Designing a nanobody against a PRC-barrel protein from Nitrolancea hollandica

The site on this PRC-barrel domain-containing protein from Nitrolancea hollandica Lb posed a mixed chemical problem. Built largely from loops, it set aromatic and aliphatic side chains among charged groups and accessible backbone. A binder had to cover the oily surfaces without leaving the polar groups short of partners.

Target sequence: MTPPELLMMARIRAGMDVCDSEGVKIGTVEKIYTAADYGVPPPRFAPVVVEPYLRVDSDGKQLFIPFGAISDVTDDCVVLTVIRDRIGEQWWDQKPSFLKG

Starting nanobody (VHH): EVQLVESGGGLVQTGDSLRLSCAASGSISAGYHVAWFRQAPGKQRELVARVDSYGLPDYADFAKVRFTISRDTAKQTVYLQMSSLRPEDTAVYYCAVNIDGRNYWGQGTQVTVSS

Backbone model:
Amino acid sequence: MTPPELLMMARIRAGMDVCDSEGVKIGTVEKIYTAADYGVPPPRFAPVVVEPYLRVDSDGKQLFIPFGAISDVTDDCVVLTVIRDRIGEQWWDQKPSFLKG
Amino acid sequence: EVQLVESGGGLVQTGDSLRLSCAASGSISAGYHVAWFRQAPGKQRELVARVDSYGLPDYADFAKVRFTISRDTAKQTVYLQMSSLRPEDTAVYYCAVNIDGRNYWGQGTQVTVSS
């Protein structure tokens, strides 16, 4: 990640709203997964660059959203790259096996 | 505009290995997520393996030990190496790519594992 991306991501907090690319709220940040929250892949696949993830509560369902799907972080919202109608097509409803907790 | 073509399926015996390939035609330089799904007769389609834009693989529990997903970005090709195949692995295997939030699916390739 570049330094501007690191600064943007450092602003994300549990409890923040998550919005689609048009600014419509779709959920709330429950947890931020960092490198400390990852299991180690088998050695023959190492080294692995780890991408941070959000766990987001969306109407009682959990979504696991990679930081690469974040276009902006404002004072009020974590903004996604996709509109709400495409959220179901992102496979975010399946927790990646490498995440702990 | 992206077209996906799976290949490498067929009839094999229990314990055999098989490598599936998924070649993309057209531009997918921004396509970050690739996956293999499978669907056995009378069952719902299920995730087998996926690779995100950072190259980190994620596997279903049944695939973690026996299957390996990989990609060759220069060839725009995704592979699923399957080993120690079992009759319960019999299914149509589908390649999928998520590009800019949209899913593109291949036609599927049949894998049949005889006892």
């Amino acid at each position: 990640m570049t330094p501007p991306e690191l600064l943007m991501m450092a602003r994300i907090r549990a409890g923040m709203d998550v919005c689609d690319s048009e600014g419509v709220k779709i959920g709330t940040v429950e947890k931020i997964y960092t490198a400390a929250d990852y299991g180690v892949p088998p050695p023959r696949f190492a080294p692995v660059v780890v991408e941070p993830y959000l766990r987001v509560d969306s109407d009682g369902k959990q979504l696991f959203i990679p930081f690469g799907a974040i276009s902006d972080v404002t004072d009020d919202c974590v903004v996604l790259t996709v509109i709400r109608d495409r959220i179901g097509e992102q496979w975010w409803d399946q927790k990646p096996s490498f995440l702990k907790g | 505009e992206v077209q996906l073509v799976e290949s490498g399926g067929g009839l094999v015996q229990t314990g055999d290995s098989l490598r599936l390939s998924c070649a993309a035609s057209g531009s997918i330089s921004a396509g970050y997520h690739v996956a293999w799904f499978r669907q056995a007769p009378g069952k719902q389609r299920e995730l087998v393996a996926r690779v995100d834009s950072y190259g980190l693989p994620d596997y279903a529990d049944f695939a973690k030990v026996r299957f390996t997903i990989s990609r060759d970005t220069a060839k725009q090709t995704v592979y699923l190496q399957m080993s120690s195949l079992r009759p319960e692995d019999t299914a149509v295997y589908y390649c999928a790519v998520n590009i800019d939030g949209r899913n593109y699916w291949g036609q599927g390739t049949q894998v049949t594992v005889s006892s």

The structures and binding effects described here, however plausible, were all computed, and none was measured. Positions are numbered sequentially along each chain, not by an antibody scheme.

In the starting model, binder residues H33, A35, F37, A96, N98 and N103 gathered around the target's W91. The binder's CDR2 reached target residues 49 to 53 and 94 to 98, while CDR3 lay against R86, E89 and Q90. Each trial was compared with the template, meaning the best design up to that point.

The first trial changed V to S at position 97 of the binder, in CDR3, and ranked worse. Valine had only grazed the target's W91, yet the serine variant could not be placed with confidence. So little direct contact hardly explains the loss; valine may have supported the base of the loop.

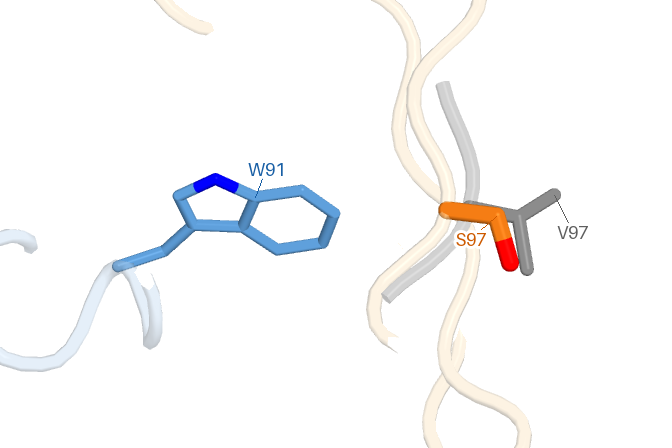
V to S at binder position 97 near target W91, with the old side chain gray, the new one orange and target residues blue. The close-ups each come from a single predicted structure, whose polar contacts are dashed; the discussion ignores those that don't recur across predictions.

With R to W at position 50, in CDR2, the binder was predicted to bind more weakly. Arginine had hydrogen-bonded to the backbone of target W91 and Q94, and the variant had no reliable pose. A rigid indole probably could not replace a flexible side chain with several hydrogen-bond donors.

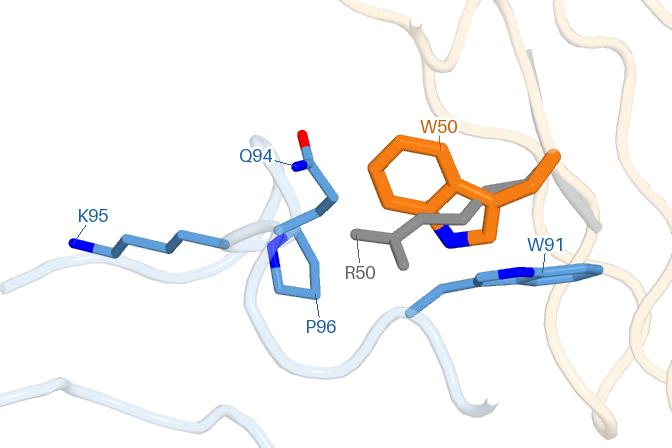
R to W at binder position 50, with target W91, Q94, K95 and P96.

D to S at position 58, also in CDR2, ranked better and became the template. Serine kept aspartate's contact with target P96 and its hydrogen bonds to the side chain and backbone of S97, and added packing against F98. The backbone of binder Y59 also bonded to S97, although binder D52 lost its bond to target Y53. The smaller, neutral residue seems to have let the two chains settle closer here.

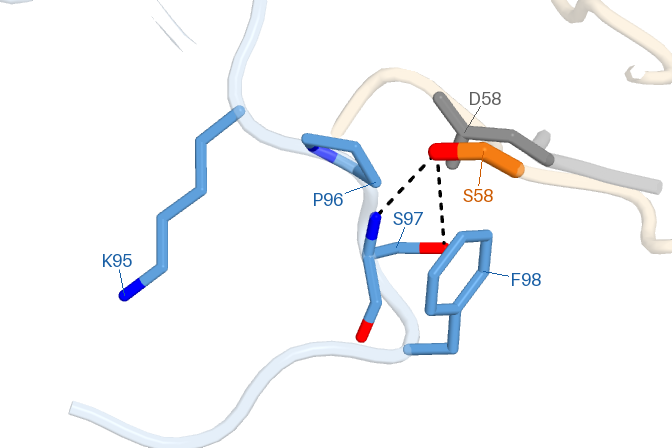
D to S at binder position 58, with target K95, P96, S97 and F98.

Changing R to Q at position 102, in CDR3, gave a binder expected to be weaker. Arginine had rested against the target's R86 despite their like charges, whereas glutamine scarcely reached it. Arginines can stack, and that contact may have outweighed the repulsion.

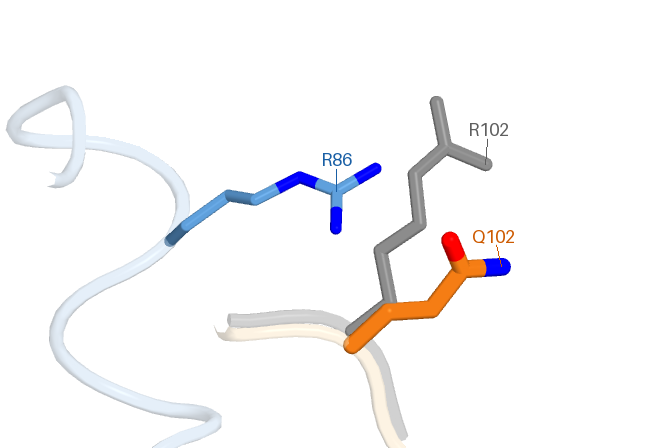
R to Q at binder position 102, beside target R86.

The next trial combined A to F at position 35, in CDR1, with N to Y at position 98, in CDR3, and ranked far worse. Both original residues had touched target W91, and asparagine had also hydrogen-bonded to Q90 and the E89 backbone. No dependable complex emerged. Crowding by the added rings was a likely cause, but neither mutation could be blamed individually.

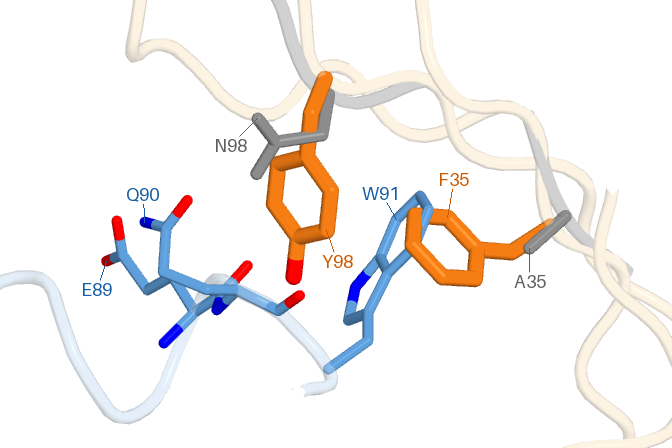
A to F at binder position 35 and N to Y at 98, laid onto the template's pose, with target E89, Q90 and W91.

D to E at position 52, in CDR2, left the ranking about the same. Aspartate had sat near the target's similarly charged E51; glutamate instead brushed Y53 and P66. Binder R50 gained packing on target W91 while binder Y54 lost it on V49 and E51, changes that may have cancelled out.

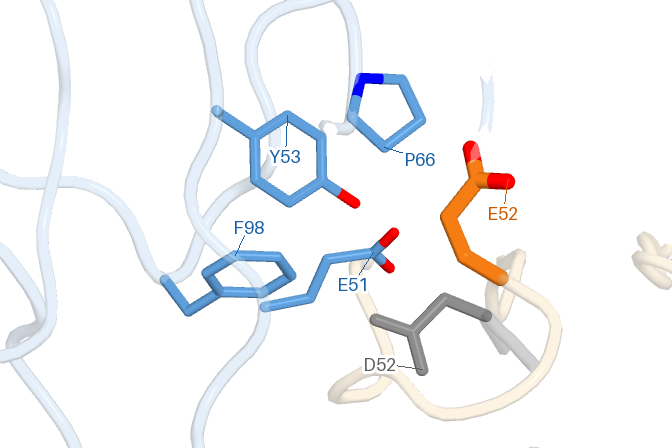
D to E at binder position 52, with target E51, Y53, P66 and F98.

Nor did D to M at position 52 appreciably alter predicted binding. Methionine removed the negative charge near target E51 but made only glancing contact with Y53 and Q90, and binder Y54 lost its contact with V49. Removing the charge was apparently not enough.

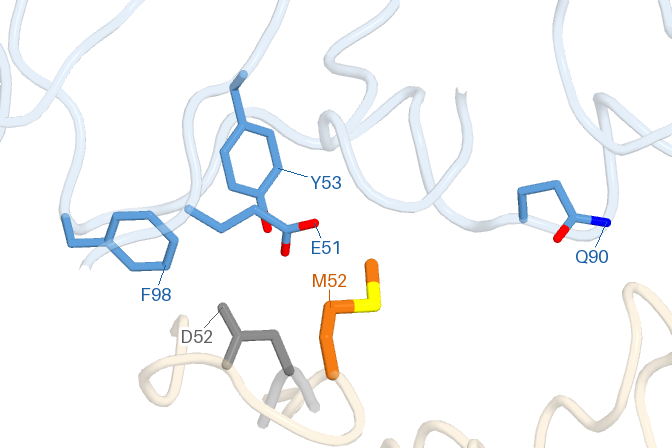
D to M at binder position 52, with target E51, Y53, Q90 and F98.

A to E at position 35, tried alone, was predicted to bind far more weakly. Alanine's methyl group had lain against target W91, and the variant lacked a trustworthy pose. A larger, charged side chain probably could not be accommodated beside the indole.

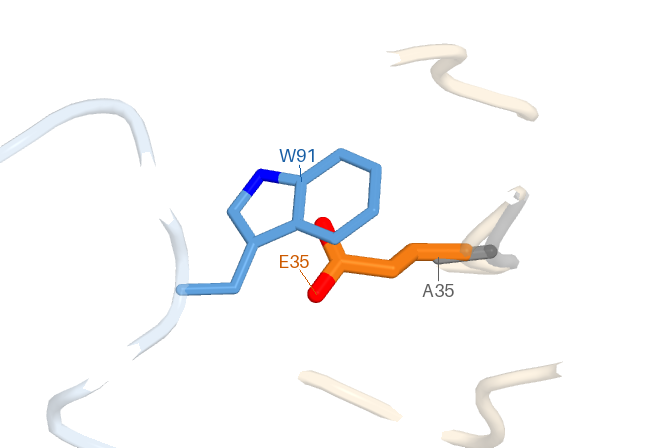
A to E at binder position 35, laid onto the template's pose, with target W91.

Pairing A to K at position 35 with R to Y at position 102 ranked far worse. The mutations replaced residues touching target W91 and R86, respectively, and the binding mode became uncertain. Their effects could not be separated, though every larger residue tried at 35 had now accompanied a large loss.

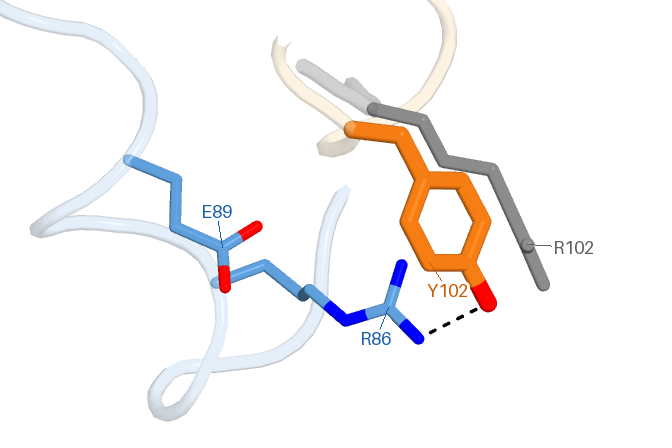
R to Y at binder position 102, with target R86 and E89.

S to P at position 58 was expected to make a much weaker binder. Serine had hydrogen-bonded to target S97 and nestled against P96 and F98; with proline, no convincing arrangement was found. Proline has neither a hydroxyl nor a backbone NH, and it may also have distorted this stretch of the binder.

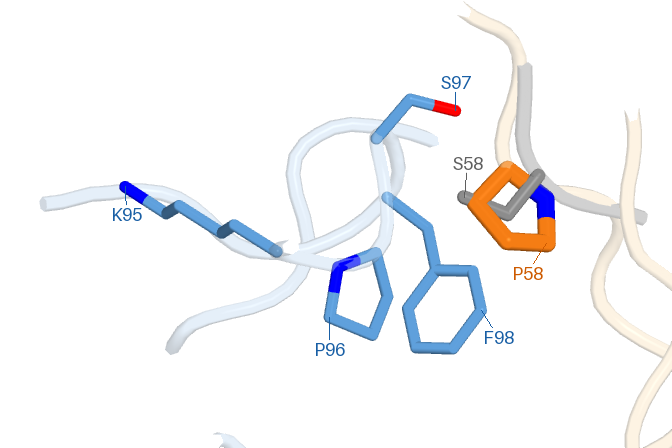
S to P at binder position 58, laid onto the template's pose, with target K95, P96, S97 and F98.

G to F at position 101, in CDR3, was predicted to bind more tightly and was carried forward. Glycine had offered only a backbone hydrogen bond to target Q90. Phenylalanine kept it, added another to R86, and packed against A69, V82 and Q90. The ring appeared to cover a largely nonpolar patch that glycine had left unused.

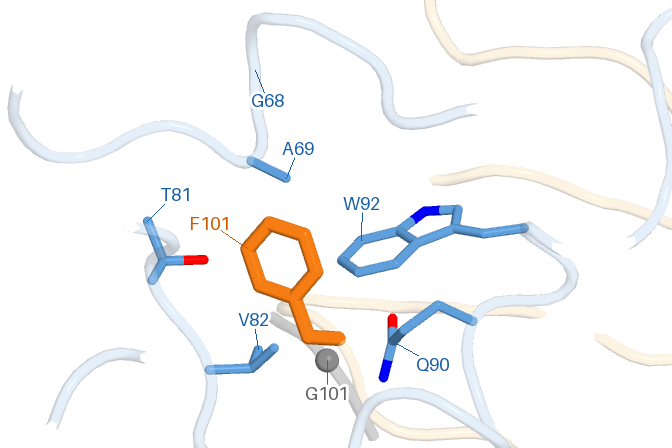
G to F at binder position 101, with target G68, A69, T81, V82, Q90 and W92.

On this new template, S to P at position 58 again ranked far worse. Serine's contacts with target P96, S97 and F98 once more gave way to an uncertain pose. The gain in CDR3 evidently could not compensate.

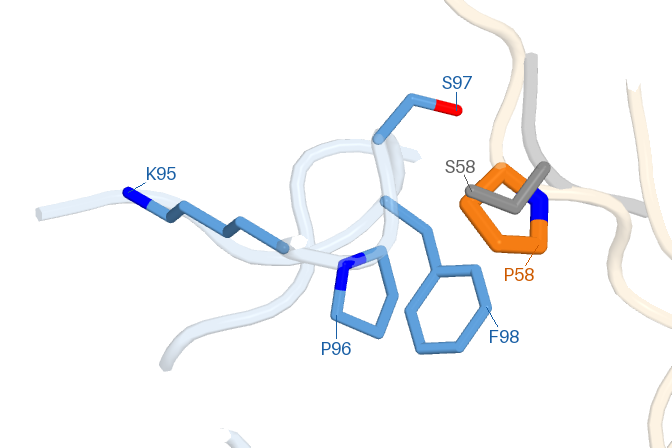
S to P at binder position 58, laid onto the template's pose, with target K95, P96, S97 and F98.

Y to F at position 54, in CDR2, made little difference to the ranking. Both rings lay against target V49, V50 and E51, suggesting that the hydroxyl contributed little in this template. Tyrosine stayed.

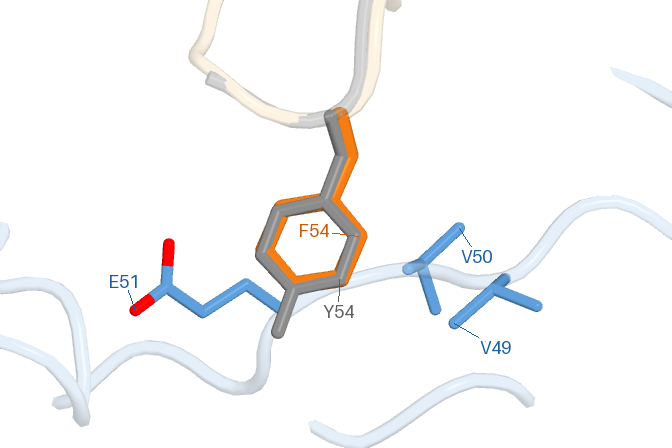
Y to F at binder position 54, with target V49, V50 and E51.

After N to F at position 103, in CDR3, the design was predicted to bind much more weakly. Asparagine had hydrogen-bonded to the backbone of target E89 and packed against E89 and W91. The variant could not be reliably positioned, perhaps because a bulky nonpolar ring did not fit this partly polar spot.

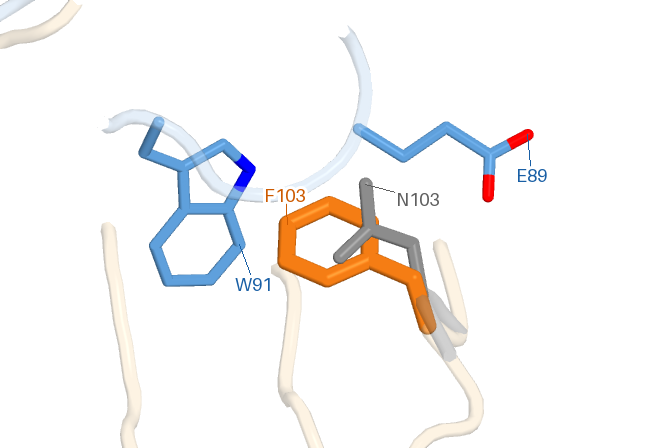
N to F at binder position 103, laid onto the template's pose, with target E89 and W91.

F to S at position 101 ranked worse. Serine preserved the backbone hydrogen bonds to target R86 and Q90 but lost the packing on A69, V82 and Q90. This pointed to the ring itself as the source of phenylalanine's advantage.

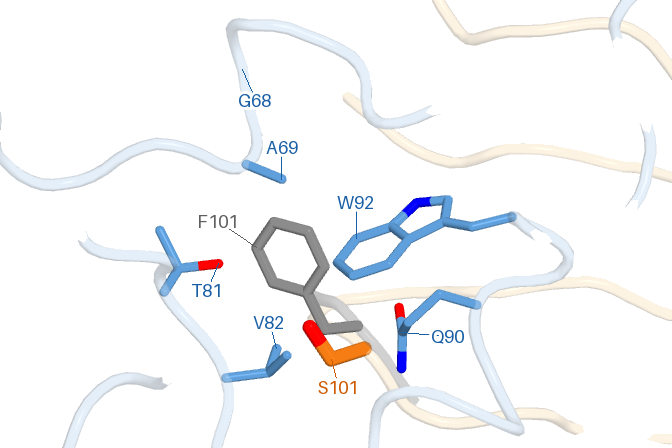
F to S at binder position 101, with target G68, A69, T81, V82, Q90 and W92.

Together, H to E at position 33, in CDR1, and N to S at position 103 were expected to give a stronger binder, and both entered the template. Histidine had by then only skimmed target W91, and glutamate lightly touched Y53, Q90 and W91. Serine gave up asparagine's packing but hydrogen-bonded to target E89 through its own backbone, while binder D52 regained its bond to Y53. These contacts did not clearly explain the gain, and neither mutation was tested alone.

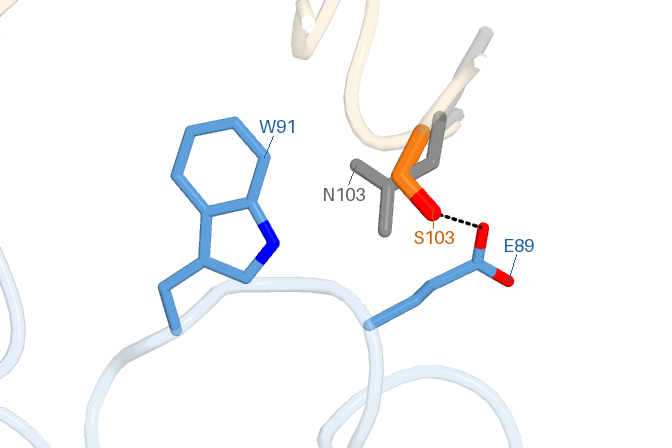
N to S at binder position 103, with target E89 and W91.

S to N at position 58 ranked far worse. Asparagine still touched target P96, S97 and F98 but made neither of serine's hydrogen bonds to S97. Binder D52 also lost its bond to Y53, and binder L56 its contact with Y38. Since the similarly sized aspartate had made the S97 bonds, hydrogen-bond geometry seemed a likelier cause than bulk alone.

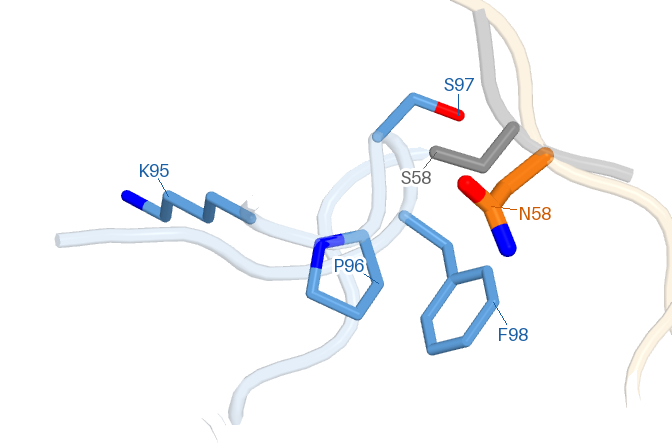
S to N at binder position 58, with target K95, P96, S97 and F98.

With D to K at position 52, the design was predicted to bind more tightly and became the template. Lysine gave up the hydrogen bond to target Y53, but replaced the like-charge pairing at E51 with a salt bridge and packed on P66. Binder Y54 gained a hydrogen bond to E51 while losing contact with V50, and binder E33 and F101 gained packing on W91 and T81, respectively. As glutamate and methionine had changed little, the complementary charge was probably what helped.

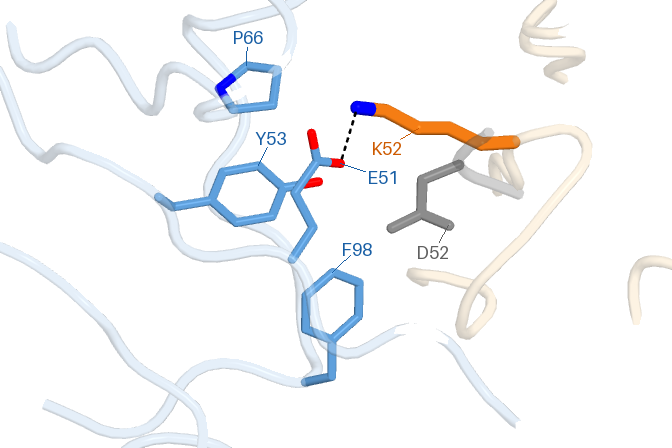
D to K at binder position 52, with target E51, Y53, P66 and F98.

A to P at position 30, in CDR1, ranked about the same and was not kept. Neither residue made lasting contact with the target. Binder Y54 lost its packing and hydrogen bond with E51, at no evident cost.

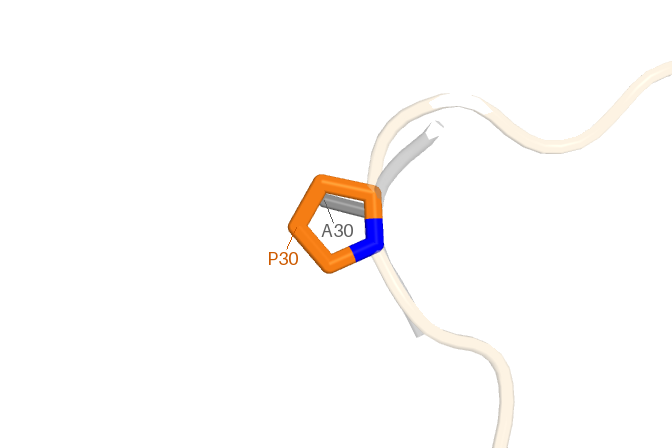
A to P at binder position 30, with no target residue close enough to be drawn.

The best design overall carried H to E at position 33, D to K at 52, D to S at 58, G to F at 101 and N to S at 103. It ranked far better than the starting nanobody, and its interface was predicted with confidence.

Final sequence: EVQLVESGGGLVQTGDSLRLSCAASGSISAGYEVAWFRQAPGKQRELVARVKSYGLPSYADFAKVRFTISRDTAKQTVYLQMSSLRPEDTAVYYCAVNIDFRSYWGQGTQVTVSS

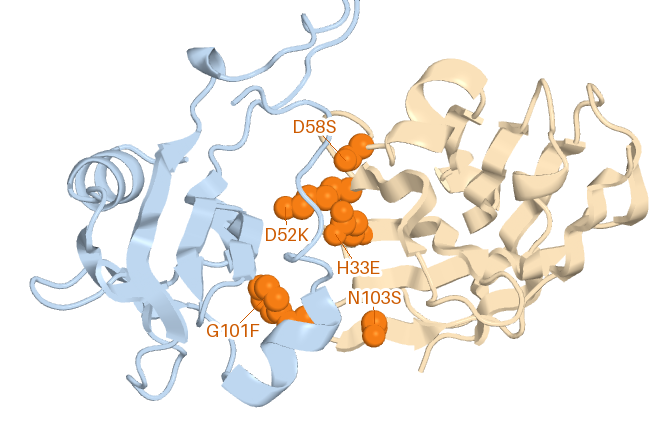
The whole final complex, with the target pale blue, the binder pale orange and the side chains that differ from the start as orange spheres.

The predictions favored a close-fitting surround for target W91, formed by binder E33, A35, F37, A96, N98 and S103, with R50 bonding to the adjacent backbone. Around that center, they favored lysine at 52 opposite target E51, serine at 58 bonding to S97, and a phenylalanine ring at 101 over A69, T81, V82 and Q90. Either tyrosine or phenylalanine served at 54 when compared, and small polar residues suited 103. The predictions disfavored larger side chains at 35, tryptophan at 50, proline or asparagine at 58, and phenylalanine at 103. They also favored keeping binder V97 and R102, although the first scarcely touched the target and the second faced a like charge.